Scientist: The target is a putative mTERF-family transcription regulator from Rosoideae, possibly just one domain: MEFDPSSATFMKALYVISVTDTLKWEQKMKFYSKWGWTEDDVLLAFRRSPLFMSFSEKIISSKMDFYVNTMGCQPSDVVGCPDVLTYSLEKRIIPRCSVIRLLQLEGLIAKEDVSILTILQKSEKWFLERFVIKYQEQVPELLTSYKEKISLAKIGLGLDERGGVKQV

The starting binder is a nanobody: QVQLQESGGGLVQPGGSLRLSCAASGSKFPFDVMGWYRQDPGKGRELVALITSGGLKFYAGSVKGRFTISRDNAKNTVYLEMSSLKPEDTAVYYCNAILFEGPDNYSSFWGQGTQVTVSS

The predicted pose of the binder on its target:
């Protein structure tokens, strides 16, 4: 594993290595193969953004499942921007993705106009202005629901697969 | 305060061996990463080898298979066993120790260096 020793990325890689023992490192390399990442993919993602390797397999599985099975991303798309695995599922990933899905279902933005992985990498201010404040007249509860981190899919769509969950 | 003291440098013939030691004091806990860097005059420091408190080791390609890094966490001491030494291994070797509090919050400490000269 080779790095530029003068870079801030090098120090982040050292941090990840310092909190990971040898057995866990090998297990993580094998874990990502279950999502179709080659060993070279894992090493490339690690060199781009090392911190995702410090998260547990359970946490990473939750995020990958959401990206792939809920949002329709390809696992290989994440190799190019591994920072998206470091964001909070509850505080950043779900809230932002829920806003985007609601706006698409309301016909306010086209599916082709957005990249979820790109949008997740933007600042909170950028996201608020571009997708929350911009559309709050058309969707009045949008700003409040987003700031409280409530799942807009449950509130705005009434699409709950489990019956017995409140429908509006 | 944290102090690092290197020892074990010297003059050796090509193909010879040396063992460097670096003892660290002033920390209640094992350092998260310890390692060795080397420097030619007028150049930046080059990574030689690293070892974590958990025992993960990493080597520069130029020394892999010839150098072995190890550490004693109880003594906060790191070692570099150098074999099959070549003239291009001639440099000042510096010990480094790192304590992390987070990915962007760390302290890095350096020894004063020990000269290794490989020459016939």
């Amino acid at each position: 594993m080779e790095f530029d020793p003068s870079s801030a990325t090098f120090m982040k890689a050292l941090y990840v290595i310092s909190v990971t023992d040898t057995l866990k490192w090998e297990q993580k390399m094998k874990f990502y193969s279950k999502w179709g990442w080659t060993e070279d993919d894992v090493l490339l993602a690690f060199r781009r953004s090392p911190l995702f390797m410090s998260f547990s397999e359970k946490i990473i599985s939750s995020k990958m499942d959401f990206y792939v099975n809920t949002m329709g991303c390809q696992p290989s798309d994440v190799v190019g921007c591994p920072d998206v695995l470091t964001y909070s599922l509850e505080k950043r990933i779900i809230p932002r993705c829920s806003v985007i899905r609601l706006l698409q279902l309301e016909g306010l933005i086209a599916k082709e106009d957005v990249s979820i992985l790109t949008i997740l990498q933007k600042s909170e201010k950028w996201f608020l202005e571009r997708f929350v404040i911009k559309y709050q007249e058309q969707v009045p509860e949008l700003l409040t629901s987003y700031k409280e981190k409530i799942s807009l899919a449950k509130i705005g769509l009434g699409l709950d697969e489990r019956g017995g969950v409140k429908q509006v | 305060q944290v102090q690092l003291q290197e020892s074990g440098g010297g003059l050796v013939q090509p193909g010879g061996s040396l063992r460097l030691s670096c003892a660290a004091s002033g920390s209640k806990f094992p350092f998260d990463v310890m390692g060795w860097y080397r420097q030619d005059p007028g150049k930046g420091r080059e990574l030689v080898a690293l070892i974590t408190s958990g025992g993960l080791k990493f080597y520069a390609g130029s020394v892999k298979g010839r150098f072995t890094i190890s550490r004693d966490n109880a003594k906060n001491t790191v070692y570099l066993e150098m074999s099959s030494l070549k003239p291009e291994d001639t440099a000042v070797y510096y010990c480094n120790a790192i304590l992390f509090e987070g990915p962007d919050n760390y302290s890095s400490f350096w020894g004063q260096g020990t000269q290794v000269t490989v020459s016939s």

Where does it sit?

Colleague: On a largely helical patch near the target's N-terminus, including Met11, Leu14, Tyr15, Ile17 and Ser18. Numbering is sequential along each chain, not by antibody convention. All structures and outcomes here are computed predictions, with no assay behind them.

Scientist: The binder's Asp32, in CDR1, grazes target Ser18. What does D32N do to the interaction?

Colleague: Nothing notable; the predicted interaction holds. Asn32 is equally peripheral, so the charge seems unimportant. The parent sequence, our best so far, stays unchanged.

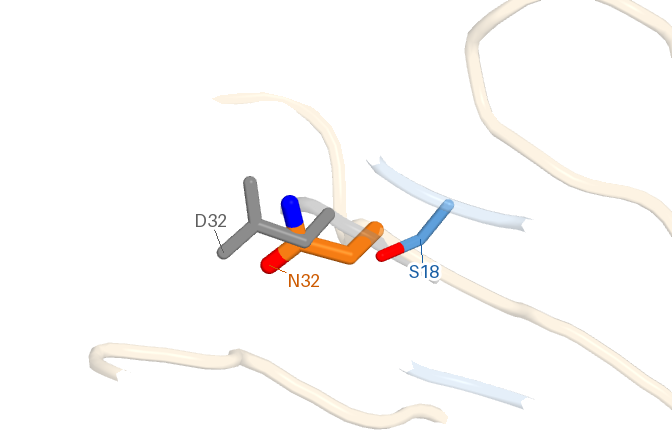
D32N beside target Ser18, with the old side chain gray, the new one orange and target residues blue. These views use one predicted model apiece and draw its polar contacts as dashes; a bond that most other predictions lack is treated as absent in the text.

Scientist: Val33 in CDR1 skims target Leu14 and Ser18, while Phe100 in CDR3 covers both, plus Met11 and Tyr15. Is the target bound less tightly after V33S with F100M?

Colleague: Yes, less tightly, by prediction. No reliable pose emerges. Losing the broad aromatic ring may matter, but the two substitutions can't be separated.

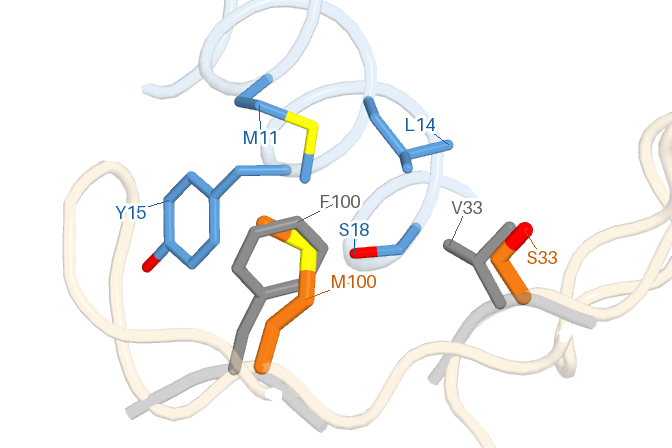
V33S and F100M with target Met11, Leu14, Tyr15 and Ser18.

Scientist: Would D32S with I98V disrupt binding? Asp32 brushes target Ser18, and Ile98 in CDR3 rests against target Met11.

Colleague: No, they enhance predicted binding, and this variant becomes the parent sequence. Both positions keep their contacts. Binder Val33 settles against target Ser18, while framework Leu47 leaves target Phe10. Those small changes don't reveal which substitution helps.

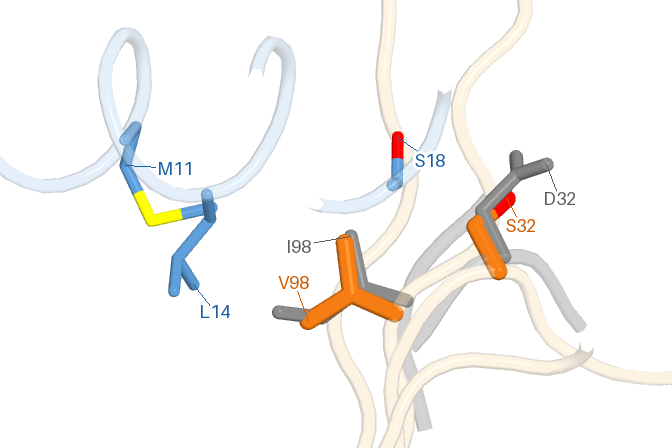
D32S and I98V with target Met11, Leu14 and Ser18.

Scientist: With Val33 now against target Ser18, is V33I harmful or helpful to the complex?

Colleague: Harmful, in the model. Yet Ile33 reaches target Leu14, Ile17 and Ser18, and binder Asp104 gains a salt bridge to target Lys12. The contacts don't explain the decline.

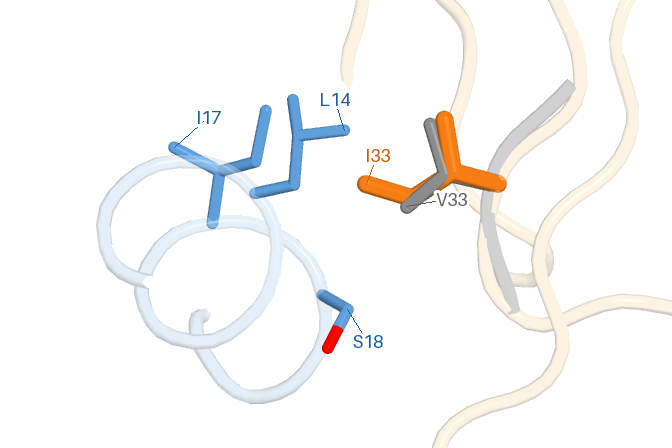
V33I with target Leu14, Ile17 and Ser18, the old binder overlaid on the new pose.

Scientist: Thr52 in CDR2 lies against target Ile17 and Ser18. How does T52W affect binding strength?

Colleague: Predicted strength is essentially unaffected. Trp52 keeps those neighbors and adds target Leu14, hydrogen-bonding to its backbone. The pose shifts: CDR3 gains target Lys12 and Leu51, while binder Val33, Leu50 and Phe58 lose contacts. The gains and losses probably cancel, and Thr52 stays.

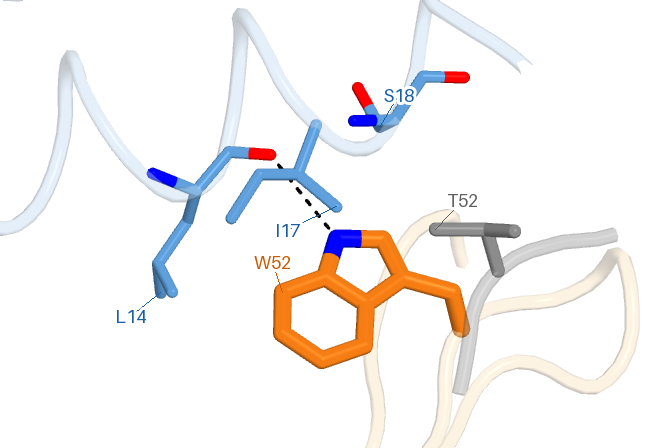
T52W with target Leu14, Ile17 and Ser18.

Scientist: Phe58 in CDR2 touches target Met1, Phe3 and Ile17. With F58V, does the binder hold on any differently?

Colleague: Not really; the computed hold is much the same. Val58 has no lasting contact, and binder Val33 leaves target Ser18. The ring seems dispensable in this setting, though the parent sequence retains it.

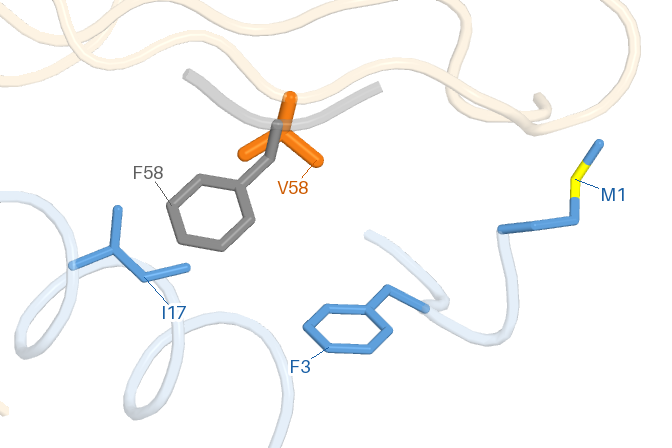
F58V with target Met1, Phe3 and Ile17.

Scientist: Pro103 in CDR3 sits against target Tyr15. What does P103I do to the interaction?

Colleague: It tightens the predicted interaction and joins the parent sequence. Ile103 keeps Tyr15 and adds target Lys12, while binder Tyr59 gains a backbone-to-backbone hydrogen bond with target Met1. The larger aliphatic side chain plausibly suits both the tyrosine ring and the lysine's hydrocarbon stem.

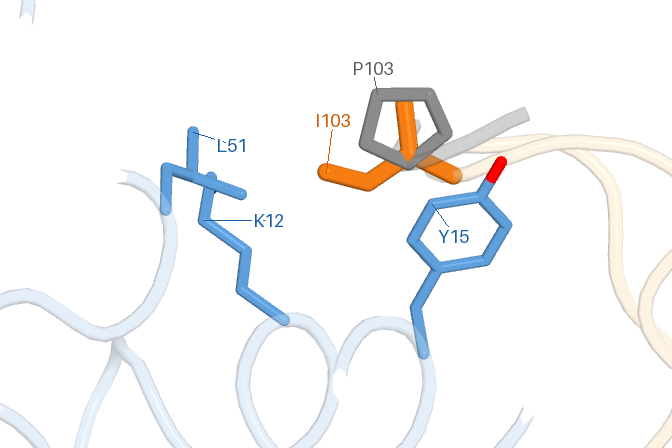
P103I with target Lys12, Tyr15 and Leu51.

Scientist: Ser32 hardly reaches target Ser18, and Leu50 in CDR2 nestles against target Phe3 and Leu14. Is the target bound less tightly after S32H with L50Y?

Colleague: Yes, predicted binding is far weaker, with no dependable pose to inspect. Tyrosine may crowd that hydrophobic spot, but the histidine could also contribute.

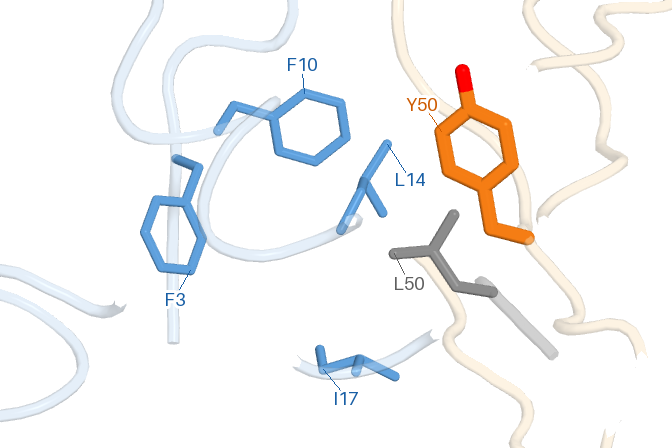
L50Y with target Phe3, Phe10, Leu14 and Ile17.

Scientist: Phe58 now contacts target Met1, Phe3, Ile17 and Trp25. Would F58I disrupt binding?

Colleague: Yes, modelled binding suffers. Ile58 touches target Trp25 and Leu43. Binder Lys64 gains a salt bridge to target Glu39 and binder Trp110 meets target Pro5, but binder Tyr59 and Gly61 lose backbone hydrogen bonds to target Met1 and Glu2. Since valine is tolerated in an earlier parent sequence, the cost may lie in loosening that N-terminal attachment rather than in losing the ring itself.

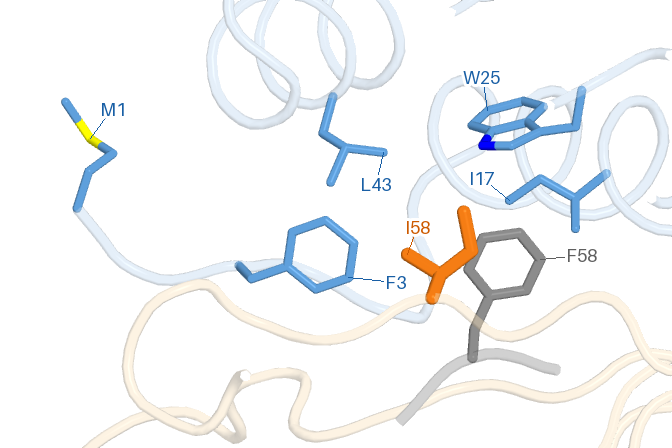
F58I with target Met1, Phe3, Ile17, Trp25 and Leu43.

Scientist: Leu56 in CDR2 shares target Ile17 and Trp25 with the binder's Phe58. Is L56P with F58Y harmful or helpful?

Colleague: Harmful, the prediction says. Pro56 meets target Asp21 instead, Tyr58 keeps only target Met1 and Ile17, and the same backbone hydrogen bonds disappear. Uncovering Trp25 may contribute, though neither substitution can be blamed alone.

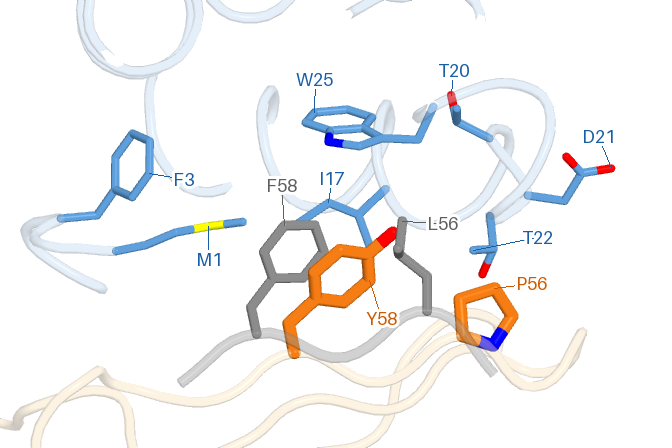
L56P and F58Y with target Met1, Phe3, Ile17, Thr20, Asp21, Thr22 and Trp25.

Scientist: Thr52 contacts target Ile17 and Ser18, and Gly102 in CDR3 grazes target Tyr15. What is the impact of T52I with G102R?

Colleague: Predicted binding strength drops sharply. Both positions keep their neighbors and binder Trp110 gains target Pro5, but binder Val33, Leu56 and Phe58 lose target Ser18, Ile17 and Met1, respectively. Either substitution might unsettle the surrounding fit.

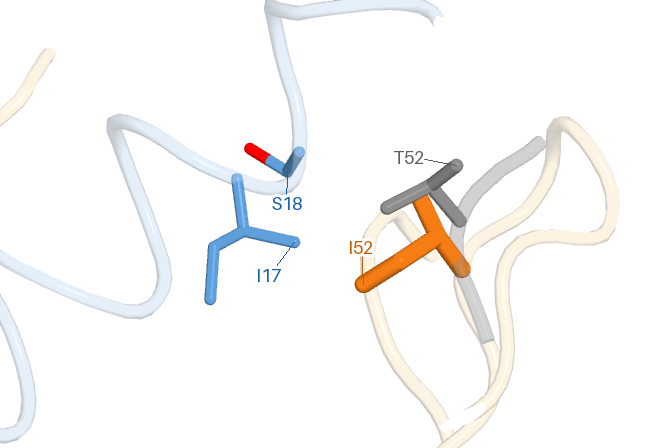
T52I with target Ile17 and Ser18.

Scientist: Val98 rests on target Met11. If V98I restores the original residue, does the binder hold on differently?

Colleague: Yes, it is predicted to lose some hold. Ile98 still meets Met11, but binder Leu50 leaves target Leu14, and binder Phe58 and Tyr59 lose their links to target Met1. This isolates a preference for valine, perhaps because its smaller size lets the neighbors seat properly.

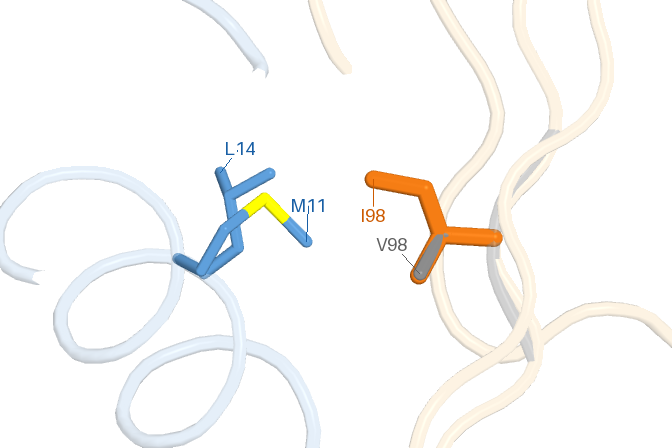
V98I with target Met11 and Leu14, the old binder overlaid on the new pose.

Scientist: Leu50 touches target Phe3 and Leu14. What does L50I do to the interaction?

Colleague: Little; the modelled interaction holds. Ile50 contacts target Ile17 instead, apparently an even hydrophobic trade. The parent sequence keeps leucine.

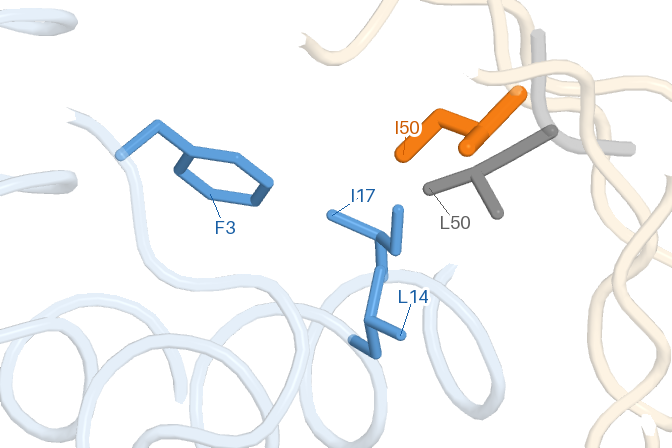
L50I with target Phe3, Leu14 and Ile17.

Scientist: Thr52 still lies against target Ile17 and Ser18. Is the target bound less tightly after T52N?

Colleague: No, more tightly, by prediction, so this variant becomes the parent sequence. Asn52 touches target Ile17 and hydrogen-bonds to the backbones of Ile17 and Thr20, while binder Leu56 moves from Ile17 to Thr20. A compact amide probably suits the backbone exposed where the helix gives way to a loop.

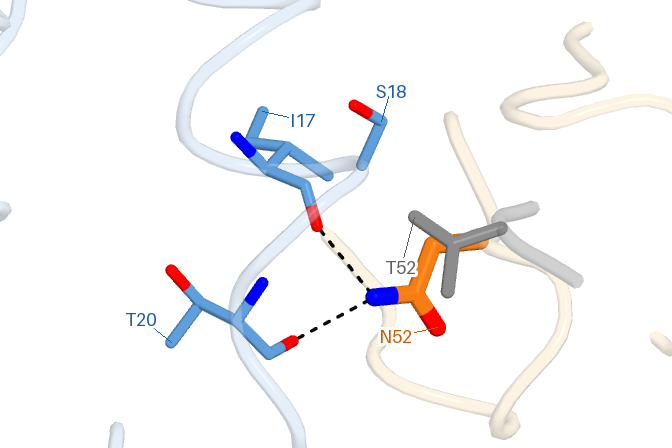
T52N with target Ile17, Ser18 and Thr20.

Scientist: Phe58 now lies against target Ile17, Trp25 and Leu43, and its CDR2 neighbor Tyr59 brushes target Met1. Would F58V with Y59N disrupt binding?

Colleague: Yes, computed binding weakens. Val58 retains only Ile17, and Asn59 finds no stable partner. The ring at 58 may matter more in this setting, or losing Tyr59 may be the cost.

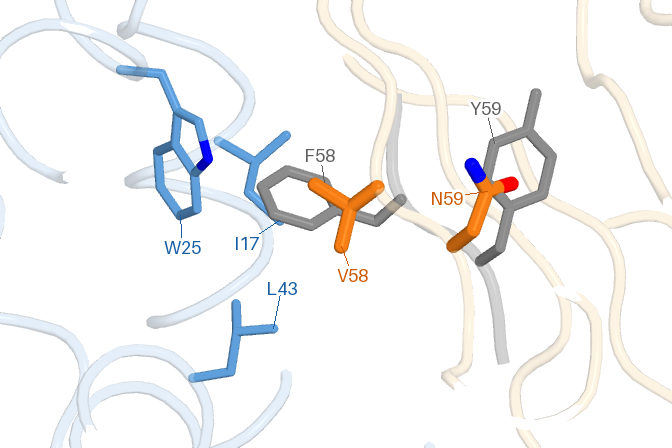
F58V and Y59N with target Ile17, Trp25 and Leu43.

Scientist: Leu56 contacts target Thr20 and Trp25. Is L56N harmful or helpful?

Colleague: Harmful to the predicted complex. Asn56 hydrogen-bonds to the target's Thr20 backbone and Thr22, and touches Asp21 and Thr22, but leaves Trp25. Polar bonds, which compete with water, probably don't repay the lost hydrophobic contact.

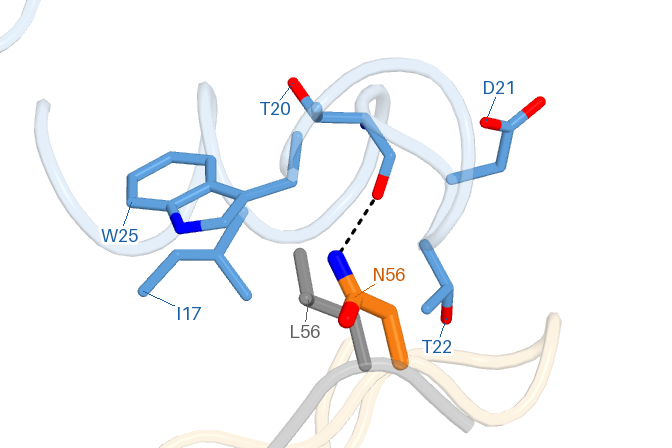
L56N with target Ile17, Thr20, Asp21, Thr22 and Trp25.

Scientist: Which variant is best overall?

Colleague: The one carrying D32S, T52N, I98V and P103I. It is predicted to bind far better than the start, with moderate confidence in its interface: QVQLQESGGGLVQPGGSLRLSCAASGSKFPFSVMGWYRQDPGKGRELVALINSGGLKFYAGSVKGRFTISRDNAKNTVYLEMSSLKPEDTAVYYCNAVLFEGIDNYSSFWGQGTQVTVSS

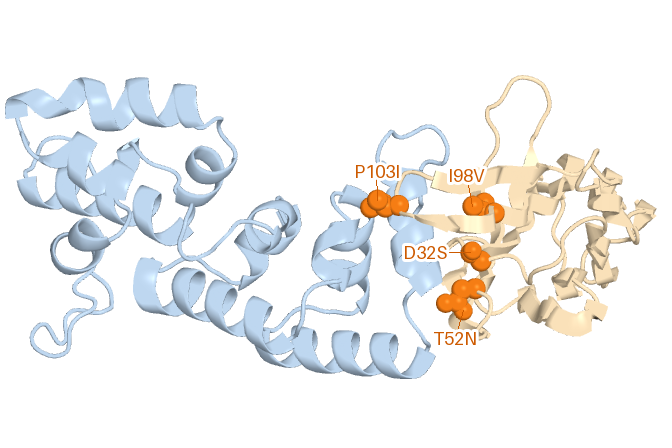
The final complex, with the target pale blue, the binder pale orange and side chains that differ from the start as orange spheres.

Scientist: So what does this target want from a binder?

Colleague: The predictions favor fitted hydrophobic contacts with a polar anchor. In CDR3, Val98, Phe100 and Tyr106 gather around target Met11, with Phe100 extending along the helix, and the aliphatic Ile103 spans target Lys12, Tyr15 and Leu51. Binder Val33 and Leu50 cover target Leu14. In CDR2, the Asn52 amide bonds to the target's backbone, while hydrophobic Leu56 and Phe58 cover target Trp25.

They disfavor enlarging the binder's valines at 33 and 98 to isoleucine, or placing asparagine at 56 or isoleucine at 58. The steepest predicted losses, S32H with L50Y and T52I with G102R, count only against those pairs. Extra contacts alone promise little, especially when they displace existing ones.